# Designing a minibinder against a DsrE family protein

A tyrosine sits on a loop of this target, a DsrE family protein from the TACK group, offering both a ring to pack against and a hydroxyl for hydrogen bonding. Nearby runs a helix that mixes greasy side chains with histidines.

Target sequence: MAKLLFVIMDDPNNLSESIRAAHALHYAVELKKEGHEVYVYFDGLGTKIPISESPYKGLRPAYERALKEEIILGACGYCASPPHLNIRDKLINSIKLIGDEEHHYAFIDLINGGFQIIIS

Starting binder, 92 residues: SDDMIDKMTDKFARLFGLNDEQRERARAFFQKQYAQAVAAGDEQSRKRADAMGKMAEAGDDHEAFPALEEMVDNMTPEQQQEMMDFMNELFQ

Predicted starting complex, target first:
Amino acid sequence: MAKLLFVIMDDPNNLSESIRAAHALHYAVELKKEGHEVYVYFDGLGTKIPISESPYKGLRPAYERALKEEIILGACGYCASPPHLNIRDKLINSIKLIGDEEHHYAFIDLINGGFQIIIS
Amino acid sequence: SDDMIDKMTDKFARLFGLNDEQRERARAFFQKQYAQAVAAGDEQSRKRADAMGKMAEAGDDHEAFPALEEMVDNMTPEQQQEMMDFMNELFQ
């Protein structure tokens, strides 16, 4: 059993990055179903992925599959806040925001817990 | 060919969870894209058409995603926007 954190930073406004994000979500779901401990975290420009009106709706099926597997840890509260993306009010209600207007999530607890970090 | 486009569309439909109506619309889009790439005949268009063929013959999703990425990597920005608009409309 592996412990995996997928950090998805792909910009959903870019087609190539969106396909990479879909592929990463596909891997995350597959590995969860194989019995690994898996979490997904949306960071950077990827924080836009869990918007209810996502710029690239082709990510919705991959997102929903990950949601059903209960592997979505959350999204970056710092990146979602002003002056950055300023999208806190546009995120879907179920997403957990981690960190705040002043602080990124540092991942230290997961690293100390033995998680491997996969960045997309 | 129609057979190659059907196979590619089946792979795409599996990757993105398409229903029957969405699959039919995707088939029409890819048939047009392939015909345009063959007609244009330049190196970038030939690489796009080759990538579509690779996707059609992909044995699993791990082969299908890279083939799709290769197709997109050989699109102009205008072509990428057209596909993005198609995808957004497809999942309305």

All structures here are computed, and every change in binding reflects a model's prediction rather than a measurement.

The binder's fourth helix lies along the target's helix from Leu15 to Glu30. Its fifth passes the target's loop tyrosine, Tyr56, and reaches a rim running from Lys57 to Arg65. Each step makes replacements in the parent sequence, meaning the best binder so far, and is judged against it.

## The rim and the central helix

Computationally, the binder carrying glutamate in place of Phe91 binds far less favorably than the parent sequence. The phenyl ring lies against the target's Lys57, Gly58 and Pro61, and without it the model finds no reliable pose. A carboxylate is probably a poor cover for this patch, even with a lysine nearby.

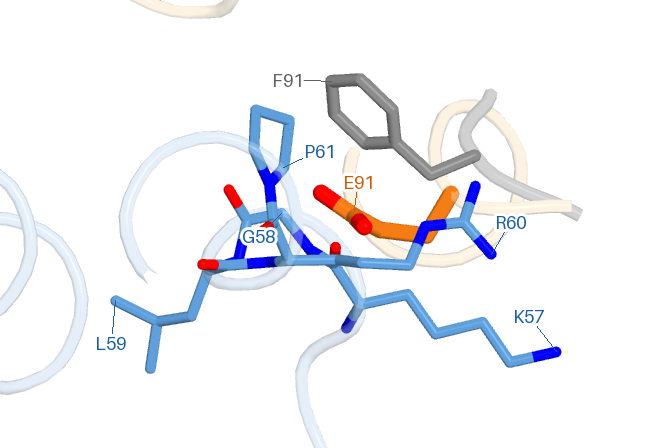
Glutamate in place of Phe91, overlaid on the earlier pose near target Lys57, Gly58 and Pro61, with the old side chain gray, the new orange and the target's residues blue. These views use one predicted model apiece and draw its polar contacts as dashes; only those that persist from model to model count as bonds in the text.

The next step combines tyrosine in place of Phe65, isoleucine in place of Pro66 and serine in place of Glu69, giving a much looser predicted binder. The original residues rest on the target's Ile19, Ala22, His23 and His26. The variant has no dependable placement, and the blame cannot be divided.

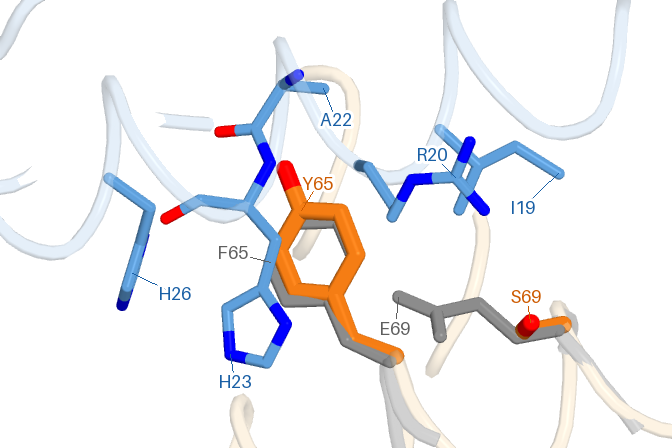
Tyrosine in place of Phe65 and serine in place of Glu69, overlaid on the earlier pose beside target Ile19, Ala22, His23 and His26.

Phenylalanine in place of Gly17, alanine in place of Pro66 and isoleucine in place of Met84 are together predicted to stabilize the complex. The new ring reaches the target's Pro61 and Arg65, where glycine offers almost nothing. Ile84 keeps the target's Leu15 and Tyr56 but leaves Asn13, Ala66 gives up contact with His23, and a backbone hydrogen bond to Arg65 disappears. Added rim coverage may outweigh these losses, though no replacement is isolated. This becomes the parent sequence.

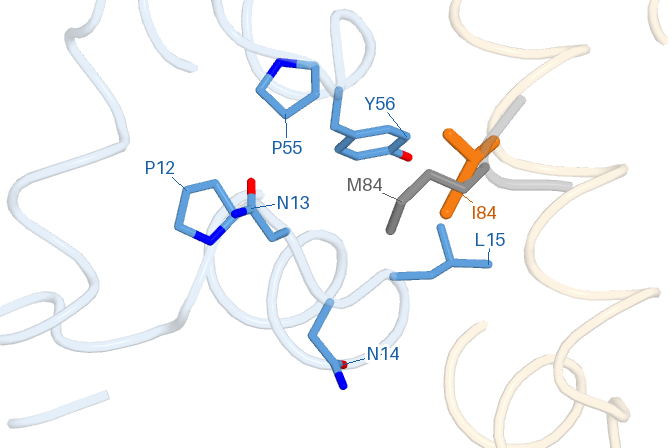
Isoleucine in place of Met84, near target Asn13, Leu15 and Tyr56.

## Polar contacts and the tyrosine loop

If the binder takes on glutamine in place of Asn88, its engagement will likely be severely impaired. Asparagine hydrogen-bonds to the target's backbone at Pro55 and Lys57, whereas the variant cannot be placed with confidence. Backbone partners have little freedom to adjust, so one extra methylene may push the amide out of register.

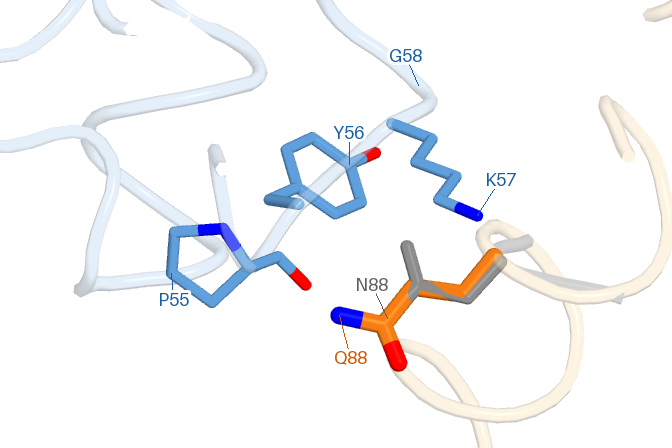
Glutamine in place of Asn88, overlaid on the earlier pose beside target Pro55 and Lys57.

With alanine in place of His62, computed binding is far less favorable. The imidazole both packs against and hydrogen-bonds to the target's His23 and Tyr27. A methyl group can hardly do either job, which plausibly explains why no clear pose remains.

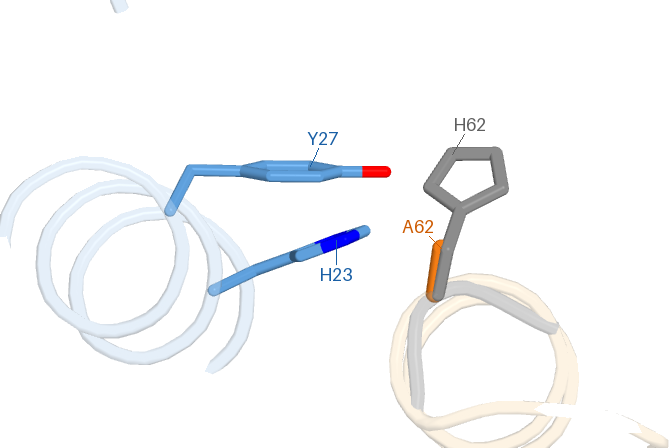
Alanine in place of His62, overlaid on the earlier pose beside target His23 and Tyr27.

Leucine in place of Phe16, tyrosine in place of Ile84 and glutamate in place of Gln92 yield a much looser predicted binder, with no settled pose. Binder Phe16 and Gln92 only graze the target, while Ile84 nestles against its Leu15 and Tyr56. Crowding there is one possibility.

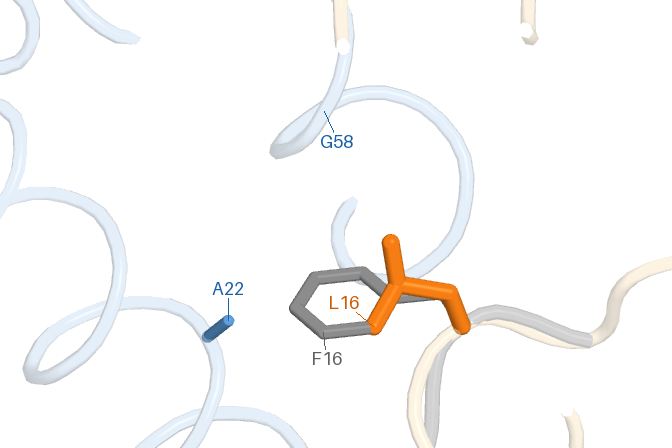
Leucine in place of Phe16, overlaid on the earlier pose near target Ala22 and Gly58.

Glutamine in place of Met87 is predicted to stabilize the complex. Methionine only packs against the target's Tyr56, while glutamine keeps that packing and adds a hydrogen bond. A similarly sized side chain with a polar tip appears to suit both sides of tyrosine's chemistry. Gln87 joins the parent sequence.

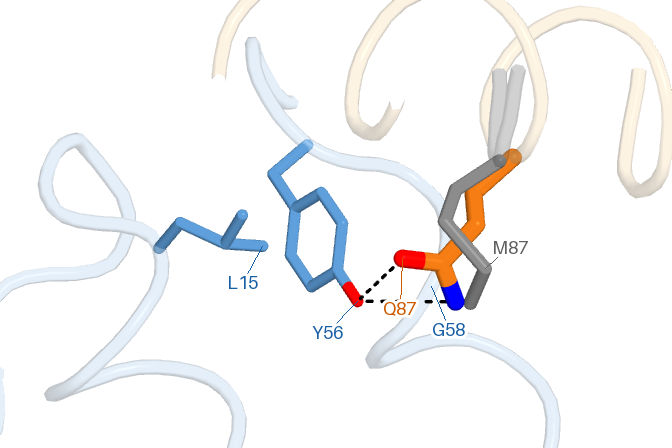
Glutamine in place of Met87, near target Leu15, Tyr56 and Gly58.

## The histidine face and its surroundings

Given alanine in place of Phe65, methionine in place of Leu68 and arginine in place of Glu69, engagement will likely be greatly impaired. The binder loses the ring covering the target's Ala22, His23 and His26, alters a contact with Ile19, and reverses the charge of a hydrogen-bond partner of Ser16. Any of these could underlie the uncertain pose.

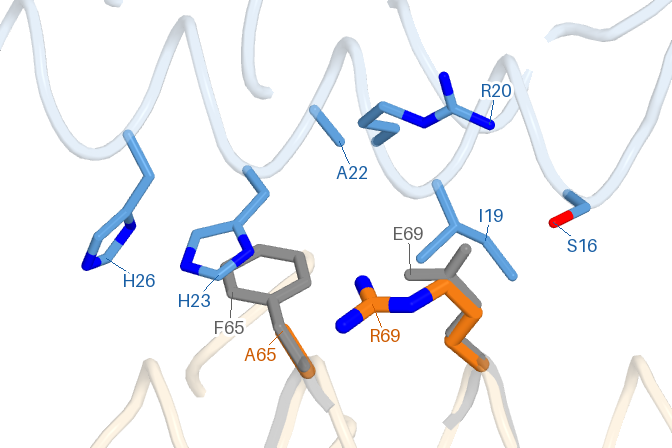
Arginine in place of Glu69 and alanine in place of Phe65, overlaid on the earlier pose near target Ser16, Arg20, His23 and His26.

Computationally, the binder carrying glutamate in place of Phe17, tryptophan in place of Phe65 and tyrosine in place of Phe91 binds more favorably than the parent sequence. Glu17 still touches the target's Pro61 and now forms a salt bridge with Arg65. Trp65 retains the old ring's contacts, extends to the target's Ile19 and hydrogen-bonds to His26. Tyr91 stays on the target's Lys57 and Pro61 but loses Gly58 and a backbone hydrogen bond to Arg60. The new polar pairings may drive the gain, but the credit is shared, and all three replacements carry forward.

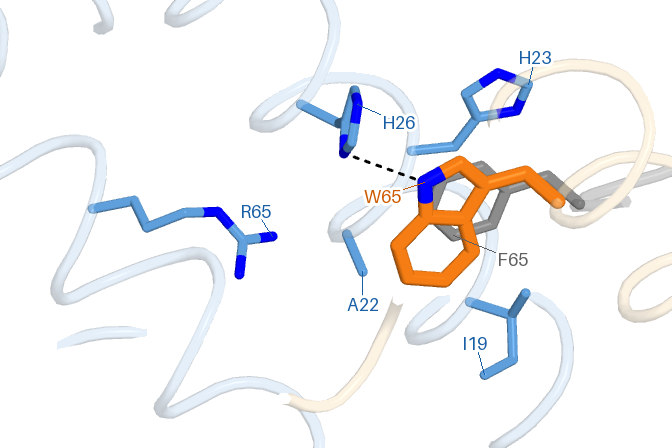
Tryptophan in place of Phe65, near target Ile19, Ala22, His23 and His26.

The next step tests isoleucine in place of Phe16, asparagine in place of Glu17 and leucine in place of His62, and the predicted binder is far looser. Asparagine cannot form the salt bridge with the target's Arg65, and leucine cannot reproduce the hydrogen bonds His62 now makes to His23 and Glu30. No trustworthy pose emerges, echoing the earlier loss of this histidine.

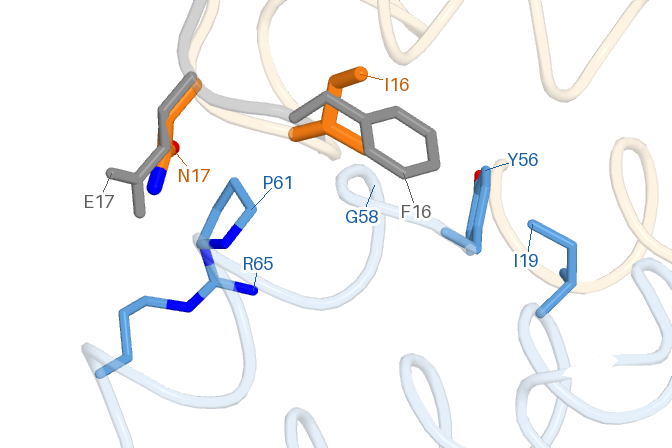
Isoleucine in place of Phe16 and asparagine in place of Glu17, overlaid on the earlier pose near target Gly58, Pro61 and Arg65.

Lysine in place of Phe16, leucine in place of Val72 and glutamate in place of Gln80 strongly destabilize the modelled complex. In the parent sequence, these positions touch the target's Gly58, Leu15 and Ser16. The variant docks differently, with Lys16 hydrogen-bonding to the target's backbone at Pro83 and His84, and Leu72 against Pro83. New contacts evidently need not mean a better interface.

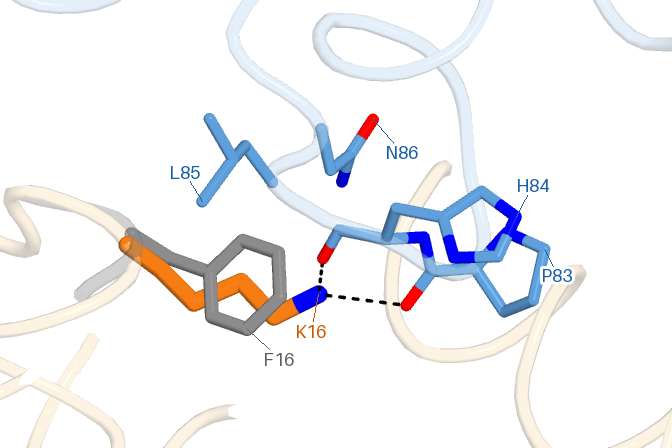
Lysine in place of Phe16 near target Pro83, His84 and Leu85, with the old binder overlaid on the new pose.

If the binder takes on phenylalanine in place of Trp65, methionine in place of Glu69 and methionine in place of Ile84, engagement will likely fall sharply, leaving no convincing pose. Phe65 and Met84 both appear in the starting binder, so suspicion falls on position 69, where glutamate packs against the target's Ile19 and Arg20 and hydrogen-bonds to His23. The reversions may contribute too.

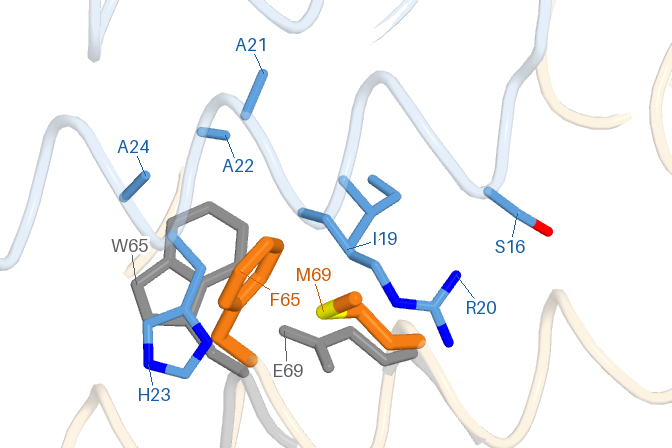
Phenylalanine in place of Trp65 and methionine in place of Glu69, overlaid on the earlier pose near target Ile19, Arg20 and His23.

## Around the target's Leu15, Ser16 and Arg65

With isoleucine in place of Phe16, glutamate in place of Val72 and methionine in place of Gln80, computed binding is much less favorable, and the placement is doubtful. Val72 and Gln80 both contact the target's Leu15, and Gln80 hydrogen-bonds to Ser16. Putting a charge beside leucine while removing that polar partner could be costly.

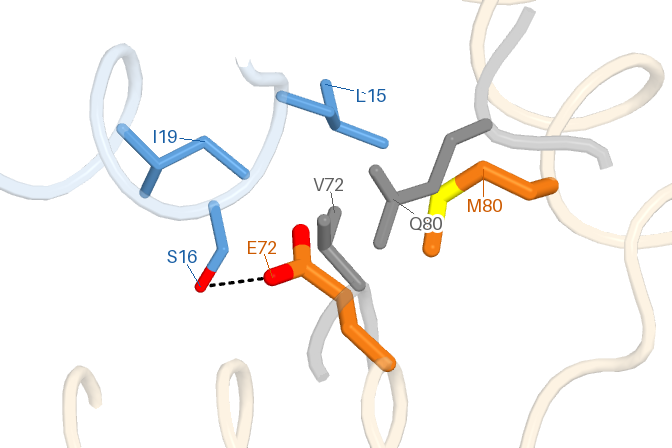
Glutamate in place of Val72 and methionine in place of Gln80, near target Leu15, Ser16 and Ile19.

Leucine in place of Glu17, arginine in place of Gln80 and phenylalanine in place of Tyr91 make a far looser predicted binder with no firm pose. Earlier parent sequences tolerate Phe91, so the likelier causes are losing the salt bridge to the target's Arg65 or fitting a long cation beside its Leu15 and Ser16.

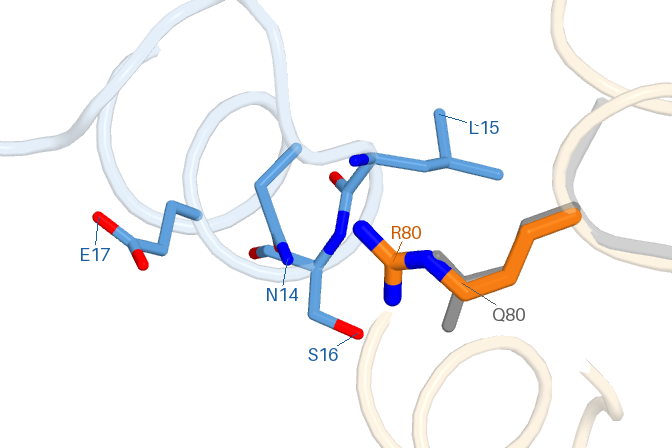
Arginine in place of Gln80, overlaid on the earlier pose near target Leu15 and Ser16.

Glutamate in place of the binder's Leu15, tryptophan in place of Glu17 and isoleucine in place of Trp65 are predicted to destabilize the complex greatly. That leucine only brushes the target's Arg65, so the lost salt bridge and the missing ring over the target's histidines seem better explanations for the unresolved pose.

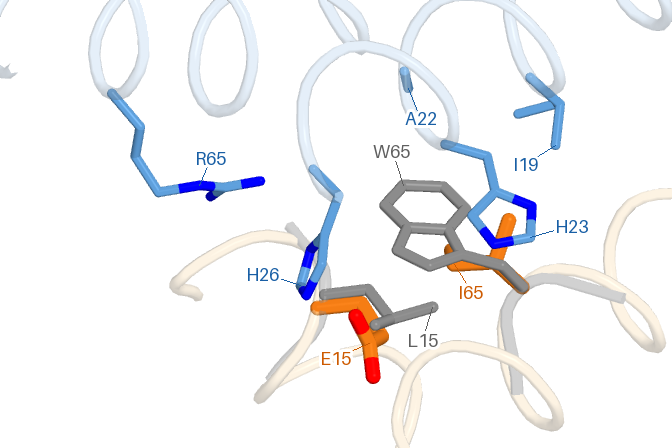
Isoleucine in place of Trp65 and glutamate in place of binder Leu15, overlaid on the earlier pose near target His23, His26 and Arg65.

## Between the central helix and the loop

If the binder takes on leucine in place of Ile84, engagement will likely be greatly impaired. Isoleucine touches both the target's Leu15 and Tyr56, but its isomer reaches only Leu15. The binder's hydrogen bonds from Trp65 to His26 and from Gln80 to Ser16 also vanish, as does Glu69's packing against Arg20. Moving one branch point seems to shift how the whole binder sits.

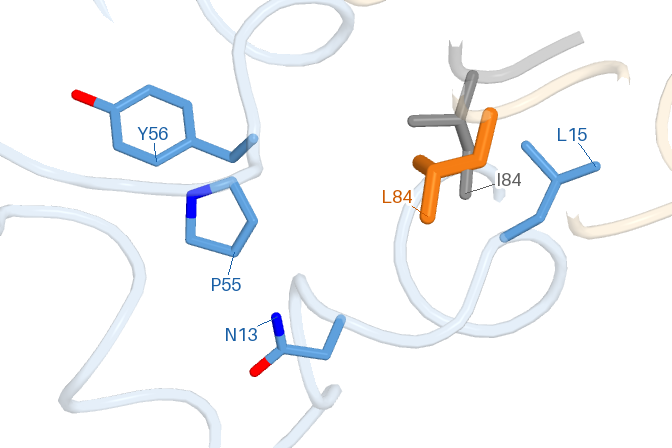
Leucine in place of Ile84, near target Leu15 and Tyr56.

Computationally, the binder carrying glutamine in place of Glu17, tryptophan in place of Glu69 and glutamine in place of Asp73 binds far less favorably. The original acids all meet target arginines: Glu17 pairs with Arg65, Asp73 pairs with Arg20, and Glu69 packs against Arg20. Lost charge complementarity, or tryptophan's bulk, may explain why no credible pose survives.

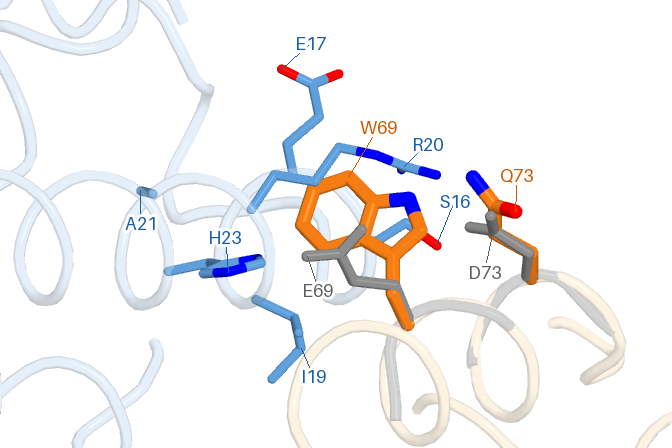
Tryptophan in place of Glu69 and glutamine in place of Asp73, overlaid on the earlier pose near target Ser16, Arg20 and His23.

Tryptophan in place of Ile84, methionine in place of Asn88 and glutamate in place of Tyr91 give a much looser predicted binder, without a well-defined pose. The original residues line the target's stretch from Pro55 to Pro61, and each position has already proved sensitive to a single replacement.

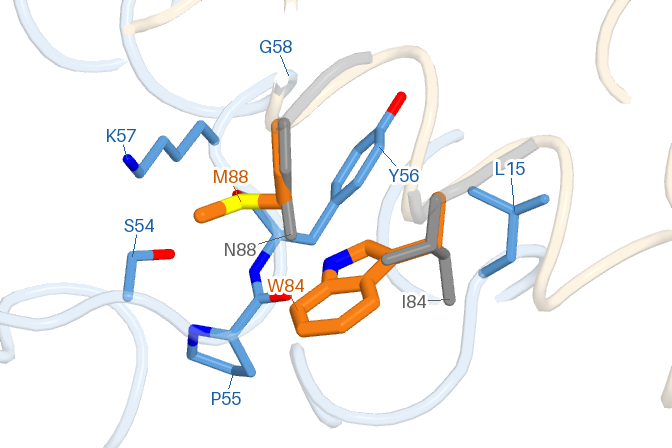
Tryptophan in place of Ile84 and methionine in place of Asn88, overlaid on the earlier pose near target Pro55, Tyr56 and Lys57.

Asparagine in place of Asp61, alanine in place of Glu69 and leucine in place of Gln87 strongly destabilize the modelled complex. Asn61 still rests on the target's His26, but Ala69 loses the hydrogen bond to His23, and Leu87 packs against Tyr56 without one. The binder's Asp73 also loses its salt bridge, and Gln80 its hydrogen bond. Some added packing elsewhere apparently cannot compensate.

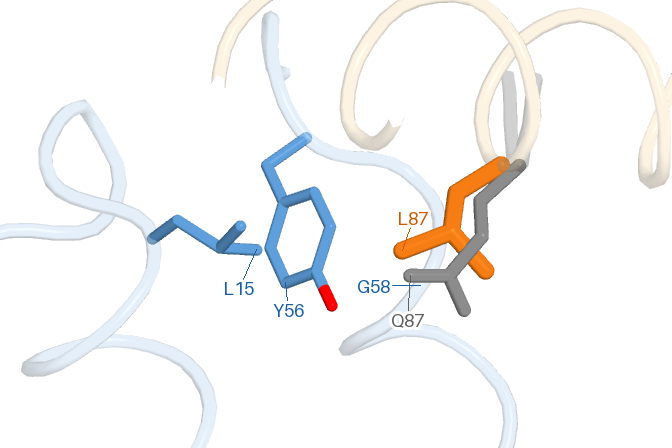
Leucine in place of Gln87, near target Leu15, Tyr56 and Gly58.

## What this target wants

The best design differs from the start by Glu17, Trp65, Ala66, Ile84, Gln87 and Tyr91. Its interface is modelled with confidence, and its predicted binding is far better.

Final binder: SDDMIDKMTDKFARLFELNDEQRERARAFFQKQYAQAVAAGDEQSRKRADAMGKMAEAGDDHEAWAALEEMVDNMTPEQQQEMIDFQNELYQ

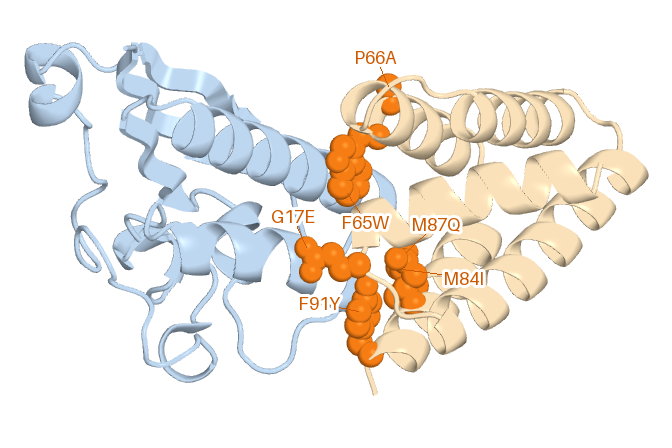
The final complex, with the target pale blue, the binder pale orange and side chains that differ from the start as orange spheres.

Along the target's central helix, the predictions favor a large aromatic at binder position 65, a hydrogen-bonding histidine at 62, and nonpolar residues at 68 and 72 against Ile19 and Leu15. They favor acids at binder positions 17, 69 and 73 near the target's arginines, and glutamine at 80 beside its Ser16, although these preferences rest on combined replacements.

The clearest evidence lies around the target's Tyr56. There the predictions favor a binder with isoleucine at 84 bridging to Leu15, glutamine at 87 bonding to the tyrosine, asparagine at 88 meeting the backbone, and an aromatic at 91 covering the rim. They argue against glutamate at 91, stripping His62 of its ring, and assuming that near twins such as leucine and isoleucine, or glutamine and asparagine, are interchangeable.